Substitutions in a nanobody modelled against thymidylate kinase

The starting design was a nanobody modelled against a helix and the neighbouring strand and loops of a bacterial thymidylate kinase. Every structure and every effect on binding described here came from computation, not experiment.

Target sequence: MFITFEGIEGSGKTTQAKLLHEWLIDNGYEVILTREPGGTPAAEEIRKFILSDREEPFPEIAELMLYMAARSFHVQNLIKPALNSGTIVISDRFSDATLAYQGYGRGLSLKDISHLNSLATEGLKPDITFLIDVPVEIGMLRIEGREHDRIEKETLIFHEKVRKGYLQIASENPERIVVIDGTKRTEEIFEEIRKNIERRLKNGI

Starting nanobody: QVQLQESGGGLVQAGGSLRLSCAASGSLFNANYTGWYRQAPGKQREFVAISHDGRTLYAGSVKGRFTISRDNAKNTVYLQMNSLEPEDTAVYYCNVGKNRVVYWGQGTQVTVSA

Structure prediction before any mutation:
Amino acid sequence: MFITFEGIEGSGKTTQAKLLHEWLIDNGYEVILTREPGGTPAAEEIRKFILSDREEPFPEIAELMLYMAARSFHVQNLIKPALNSGTIVISDRFSDATLAYQGYGRGLSLKDISHLNSLATEGLKPDITFLIDVPVEIGMLRIEGREHDRIEKETLIFHEKVRKGYLQIASENPERIVVIDGTKRTEEIFEEIRKNIERRLKNGI
Amino acid sequence: QVQLQESGGGLVQAGGSLRLSCAASGSLFNANYTGWYRQAPGKQREFVAISHDGRTLYAGSVKGRFTISRDNAKNTVYLQMNSLEPEDTAVYYCNVGKNRVVYWGQGTQVTVSA
Repeated sequence: MFITFEGIEGSGKTTQAKLLHEWLIDNGYEVILTREPGGTPAAEEIRKFILSDREEPFPEIAELMLYMAARSFHVQNLIKPALNSGTIVISDRFSDATLAYQGYGRGLSLKDISHLNSLATEGLKPDITFLIDVPVEIGMLRIEGREHDRIEKETLIFHEKVRKGYLQIASENPERIVVIDGTKRTEEIFEEIRKNIERRLKNGI
Repeated sequence: QVQLQESGGGLVQAGGSLRLSCAASGSLFNANYTGWYRQAPGKQREFVAISHDGRTLYAGSVKGRFTISRDNAKNTVYLQMNSLEPEDTAVYYCNVGKNRVVYWGQGTQVTVSA
């Protein structure tokens, strides 16, 4: 089973991914928690490159290609091997994030991104995606007072486009993407996620 | 279901203060967040303030001058506006979020004269 978590910064997706990982371990499952960009030594180096501030302008196409390179390392060297051994994989972000951020956020071609995703993932798709949805202002509130990376420093308008992009992607994939109200209490959000995963495990995934 | 009605707007001199109220039907106890937005003539609605989980965020243009608060016993959200400027002239809307639904008030006019 391949499970992904998506959402804007401050949505609570990382907290929920950790809670689900712990719950699955406590219930006797083989499970790994990973993230994108990242999850392998090379992909973590690419992550650091993507998120760091530079004097040199960061071309949007270069940003896109680096996300795809990181994803190729992650899929080939971690995700696919783990799934083939019967391990449950939880990823904090995956291919939907690139459609949301580079597509809807930056205005890059959704068709080109979809093609690149197909190459980088070798056709791998999540069995289920939890979109933890919050208003941008709530996301901003939750990350206030910490150092921000290059993506988090983008304008309010950019983050509004990303959020709307995620909701559009979810509307196009209702069988795979479960939209969850990220403004609820952490425990309430986790209860919804846990119940969904329990149903899927009961039904033979 | 929550219904919202703003009040407390009006005409005020620059440097003055107003307190906006947003009366809600139903219980704000179950609201996930509350907020204030404003819209000047010919402009898009813009963020003013939001409250969620005991924390607050303000737009840079109002930070230090405006305070969001609420009284759950009265089912009312407040916006205290101090040191008002002509640029604060707008229709002010409150909102609440509950169960992935956003509820909006009808707005109250605030006019700040020079």

Numbering runs sequentially along each chain, so all residues mentioned above 114 are the target's. The nanobody's Phe47, Ile50, His52, Arg55 and Leu57 lay along the target helix from Glu137 to Arg142. In CDR1, Tyr33 rested on Pro135, Ile138 and Thr183, while Asn32 hydrogen-bonded to Asp181 and Thr183. Arg100 of CDR3 met the strand at Val179 and Asp181. Each candidate was built from, and compared with, the best design so far, called the reference.

The first candidate changed leucine 57 to phenylalanine and arginine 100 to proline. Leu57 had rested on the target's Met140 and Leu141, and Arg100 had made a backbone hydrogen bond to Asp181. These substitutions were predicted to strongly disfavor binding. No reliable pose emerged. Proline lacks a backbone NH and restricts loop shape, and phenylalanine may have crowded the helix, but their effects could not be separated.

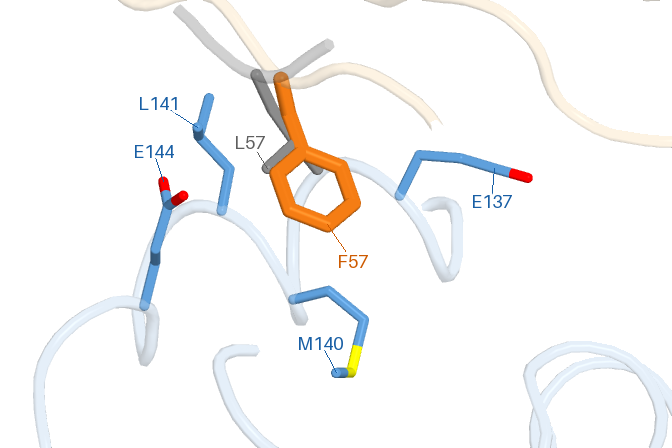
Leucine 57 to phenylalanine near Glu137, Met140, Leu141 and Glu144, with the old side chain gray, the new one orange and target residues blue. Here and below, any dashes link polar atoms that lie close in one sampled model; only those that persist from model to model count as bonds in the text.

Next came isoleucine 50 to methionine and asparagine 99 to leucine. Ile50 had packed against the target's Glu137 and Ile138, while Asn99 grazed Asp181 and Lys184. Carrying both, the binder was greatly impaired in predicted binding, and its placement became uncertain. Flexible methionine may have fitted the helix less snugly, or leucine may have been ill suited to charged neighbours.

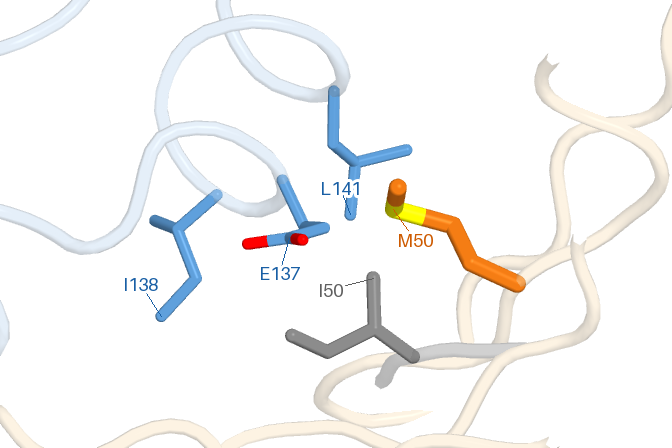
Isoleucine 50 to methionine beside Glu137, Ile138 and Leu141.

Another candidate combined phenylalanine 29 to serine with threonine 56 to serine. Phe29 had no lasting contact with the target, and Thr56 only brushed Leu141 and Glu144. The pair appeared to improve computed binding, and this candidate became the reference. Ser29 stayed clear of the target and Ser56 kept the same light touch, so the contacts did not explain the gain.

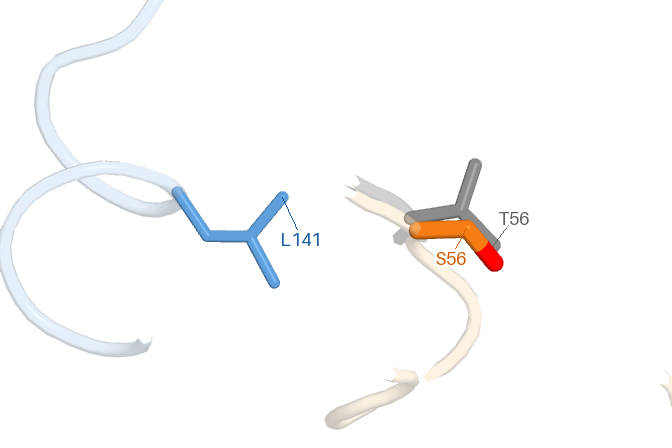
Threonine 56 to serine near Leu141.

On that background, alanine 31 was changed to valine and asparagine 32 to threonine. Ala31 made no steady contact, and Asn32 now touched only the target's Thr183, to which it was hydrogen-bonded. In the presence of these substitutions, predicted binding was enhanced, and both were carried into the new reference. Thr32 kept the hydrogen bond and also packed against Lys184, whereas Val31 stayed off the interface. Threonine's compact pairing of hydroxyl and methyl groups may suit this loop, although an indirect contribution from valine remained possible.

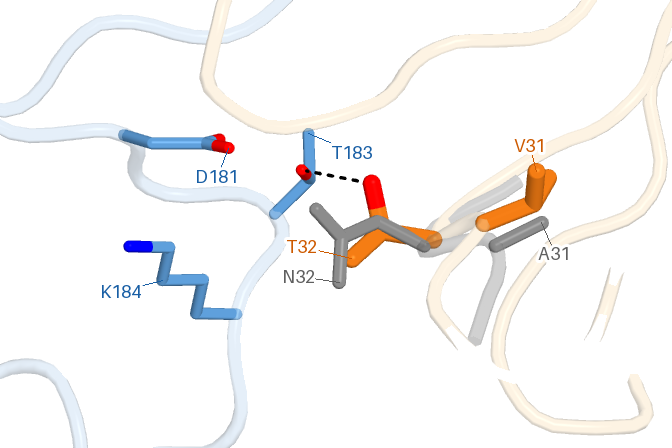
Asparagine 32 to threonine and alanine 31 to valine, with Asp181, Thr183 and Lys184.

Arginine 55 to lysine was then paired with lysine 98 to leucine. In the reference, Arg55 lay against the target's Leu141, hydrogen-bonded to its backbone and formed a salt bridge with Glu144. Lys98 had no persistent contact. The variant was expected to bind about as well as the reference, which was retained. Lys55 kept only the packing on Leu141, and Leu98 gained nothing, suggesting that the arginine's polar bonds contributed little.

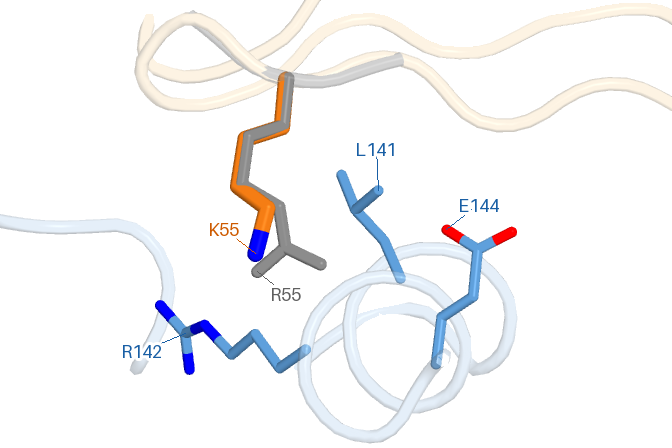
Arginine 55 to lysine beside Leu141, Arg142 and Glu144.

A further candidate joined asparagine 30 to serine with lysine 98 to leucine. Neither original residue touched the target consistently. Checked in silico, the pair looked neutral for binding and was not kept. The replacements also stayed off the interface, which probably explained the tolerance.

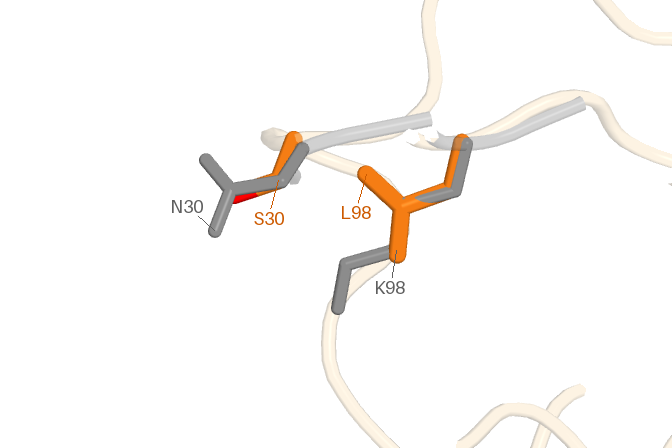
Asparagine 30 to serine and lysine 98 to leucine, with no target residue close enough to draw.

Isoleucine 50 to methionine returned alongside asparagine 99 to lysine. Ile50 still sat on the target's Glu137 and Ile138, and Asn99 now hydrogen-bonded to Lys184. The combination was predicted to weigh heavily against binding, and gave no dependable pose. A lysine facing Lys184 could have introduced repulsion. Methionine had featured in another large loss, but Asn99 was replaced both times, so either position could have been responsible.

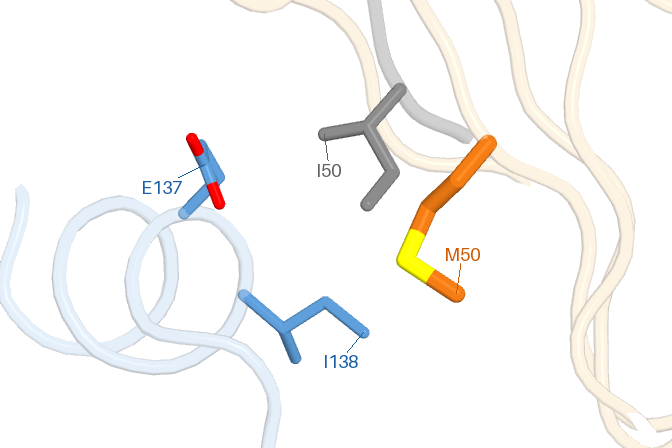
Isoleucine 50 to methionine against Glu137 and Ile138.

The next candidate changed tyrosine 33 to valine and arginine 55 to valine. Tyr33 had spanned the target's Pro135, Ile138 and Thr183, and Arg55 had engaged Leu141 and Glu144. With these substitutions, the binder fell far below the reference in modelled binding. It could not be placed with confidence. Valine may have been too short to cover either surface.

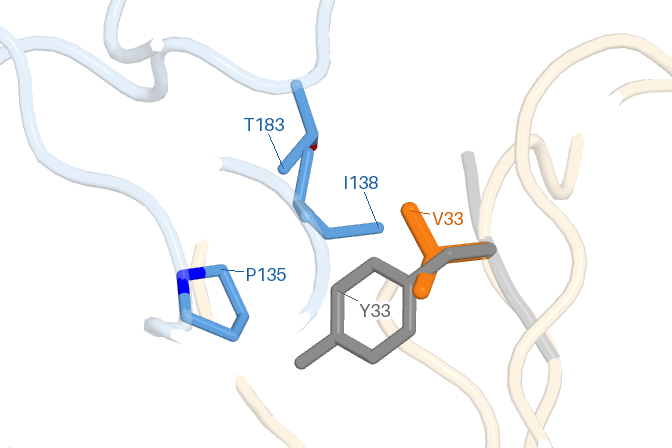
Tyrosine 33 to valine, laid onto the earlier pose, with Pro135, Ile138 and Thr183.

Arginine 55 to lysine was next combined with arginine 100 to asparagine, altering the residues that lay on the target's Leu141 and on its Val179 and Asp181, respectively. The pair appeared to impair computed binding. Lys55 again kept only its packing. Asn100 retained the backbone hydrogen bond and packing with Asp181 but no longer reached Val179. Because Lys55 had been tolerated earlier, the shorter side chain at 100 was the likelier cause.

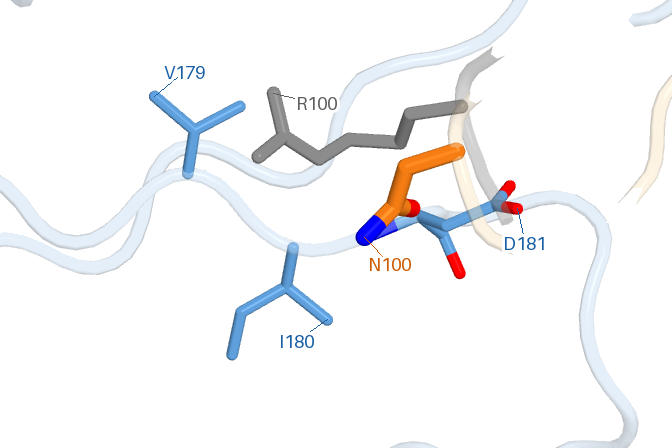
Arginine 100 to asparagine beside Val179, Ile180 and Asp181.

Another candidate carried tyrosine 33 to leucine and isoleucine 50 to valine. Both original residues had touched the target's Ile138, with Tyr33 extending to Pro135 and Thr183, and Ile50 to Glu137. With the pair present, predicted binding was diminished. The pose shifted: Leu33 exchanged Thr183 for Glu137, Val50 exchanged Ile138 for Leu141, and Thr32 lost its hold on Thr183 and Lys184. New contacts, including Tyr37 on Leu156 and Phe47 on Met140, apparently did not compensate for leaving that loop.

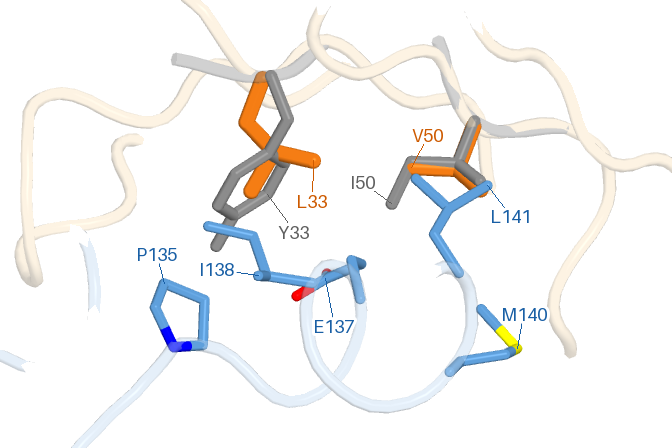
Tyrosine 33 to leucine and isoleucine 50 to valine, with the old binder laid onto the new pose, near Pro135, Glu137, Ile138, Met140 and Leu141.

Threonine 32 to tyrosine was then tested with tyrosine 33 to phenylalanine. Thr32 had hydrogen-bonded to the target's Thr183 and touched Lys184, and Tyr33 had covered Pro135, Ile138 and Thr183. This variant was expected to bind far less tightly than the reference. Tyr32 packed on Ile138 and Thr183 without the hydrogen bond, Phe33 traded Thr183 for Glu137, and the shifted pose drew Ile50 and His52 off Ile138. The bulk at 32 may have displaced the binder, though the missing hydroxyl at 33 could also have mattered.

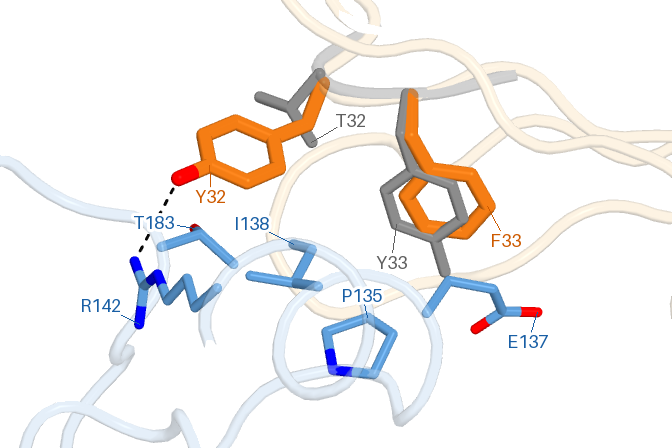
Tyrosine 33 to phenylalanine and threonine 32 to tyrosine, with the old binder laid onto the new pose, near Pro135, Glu137, Ile138, Arg142 and Thr183.

Asparagine 30 to serine, at a position off the interface, was paired with threonine 32 to leucine, at the contact with the target's Thr183 and Lys184. In silico, this looked like a large step down in binding. Leu32 touched only Thr183 and made no hydrogen bond, while His52 switched its hydrogen bond from Arg142 to the Thr183 backbone. Ser30 again made no steady contact and had been tolerated before, which pointed to the loss of a small polar residue at 32.

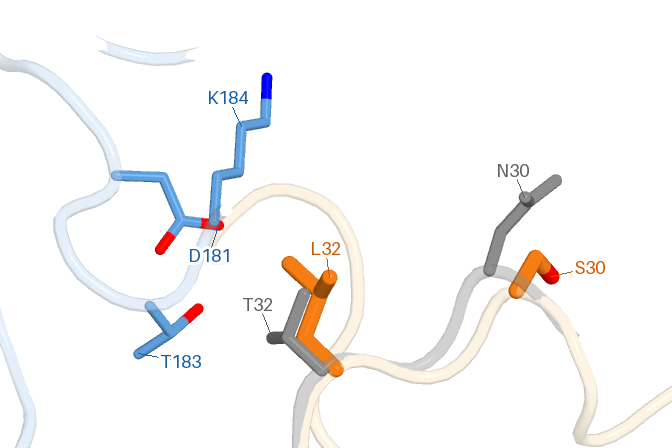
Threonine 32 to leucine and asparagine 30 to serine, with Asp181, Thr183 and Lys184.

The following candidate changed leucine 57 to isoleucine and arginine 100 to phenylalanine. Leu57 had lain on the target's Met140 and Leu141, and Arg100 on Val179 and Asp181. The substitutions were predicted to be highly unfavorable to binding, leaving no trustworthy pose. Isoleucine's branch near the backbone may have spoiled the fit, or a rigid, uncharged ring may have been a poor neighbour for Asp181.

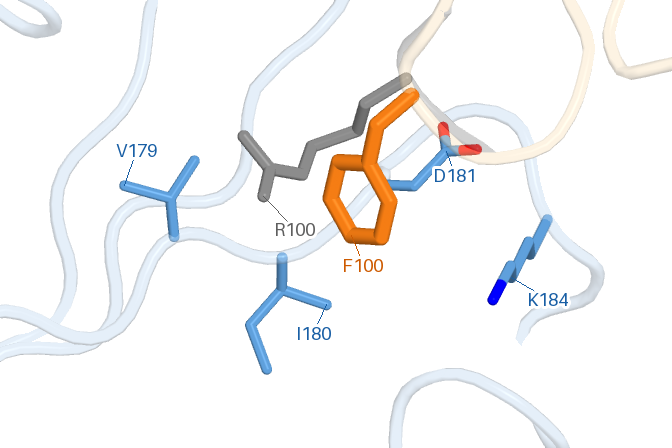
Arginine 100 to phenylalanine, laid onto the earlier pose, with Val179, Ile180, Asp181 and Lys184.

Tyrosine 33 to valine was also combined with serine 56 to tyrosine. Tyr33 had bridged the target's Pro135, Ile138 and Thr183, whereas Ser56 skimmed Leu141 and Glu144. So altered, the binder was severely impaired in predicted binding. As in the earlier Val33 candidate, no convincing pose was found. The repetition implicated the loss of the ring at 33, although crowding by Tyr56 could not be excluded.

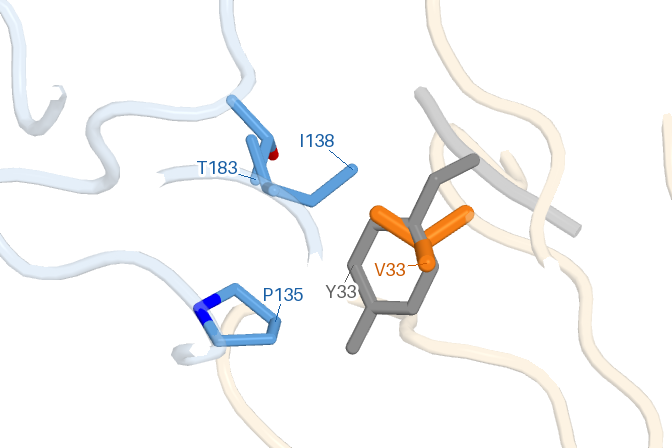
Tyrosine 33 to valine near Pro135, Ile138 and Thr183.

Arginine 55 to lysine was then joined by arginine 100 to lysine, preserving the charges that faced the target's Leu141 and Glu144 on one side and Val179 and Asp181 on the other. The pair appeared to weaken computed binding. Lys55 once more only packed on Leu141. Lys100 kept its Asp181 contacts, touched Ile180 and hydrogen-bonded to the Val179 backbone, but lost the packing on Val179. Positive charge alone seemed insufficient, perhaps because arginine's flat guanidinium group covers the strand better.

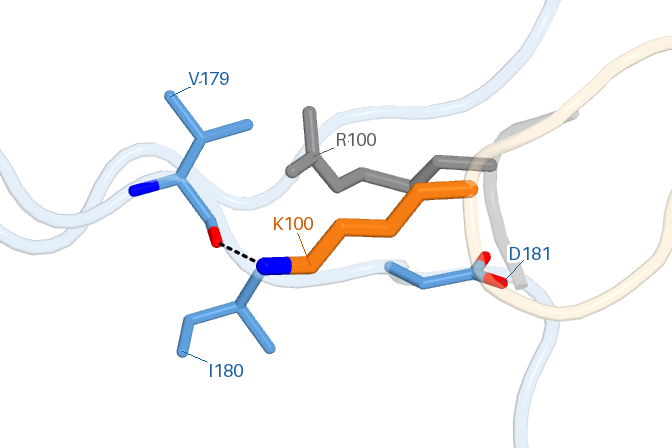
Arginine 100 to lysine beside Val179, Ile180 and Asp181.

The best design overall therefore carried phenylalanine 29 to serine, alanine 31 to valine, asparagine 32 to threonine and threonine 56 to serine. It was predicted to bind far better than the starting design, with moderate confidence in the modelled interface.

Final nanobody: QVQLQESGGGLVQAGGSLRLSCAASGSLSNVTYTGWYRQAPGKQREFVAISHDGRSLYAGSVKGRFTISRDNAKNTVYLQMNSLEPEDTAVYYCNVGKNRVVYWGQGTQVTVSA

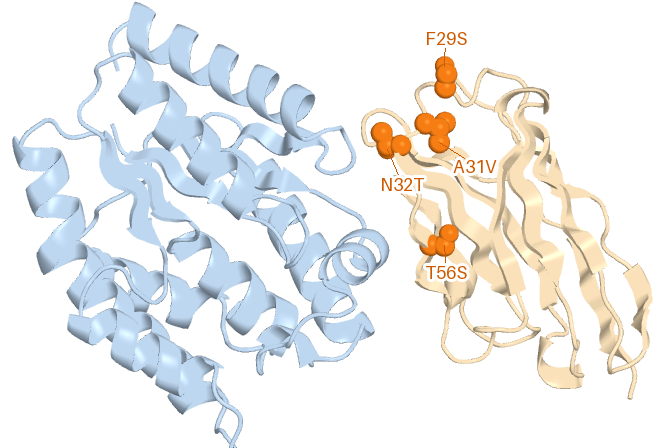
The final complex, with the target pale blue, the binder pale orange and side chains that differ from the start as orange spheres.

For this target, the predictions favored a binder that held both the helix and the loop around Thr183. They favored a small hydrogen-bonding residue at binder position 32, with threonine in the best design, tyrosine at 33 to span Pro135, Ile138 and Thr183, and arginine at 100 to cover Val179 and Asp181. Along the helix, the best design used Ile50 and Leu57 for hydrophobic packing, His52 to bond with Arg142, and framework Tyr37 and Phe47 against Glu137, while Asn99 bonded to Lys184. Position 55 accepted arginine or lysine lying along Leu141, and positions 30 and 98 tolerated the substitutions tried. The predictions argued against bulk at 32, smaller side chains at 33 and replacement of Arg100. They also counselled caution at 50, 57 and 99, although substitutions always came in pairs and no position was tested alone.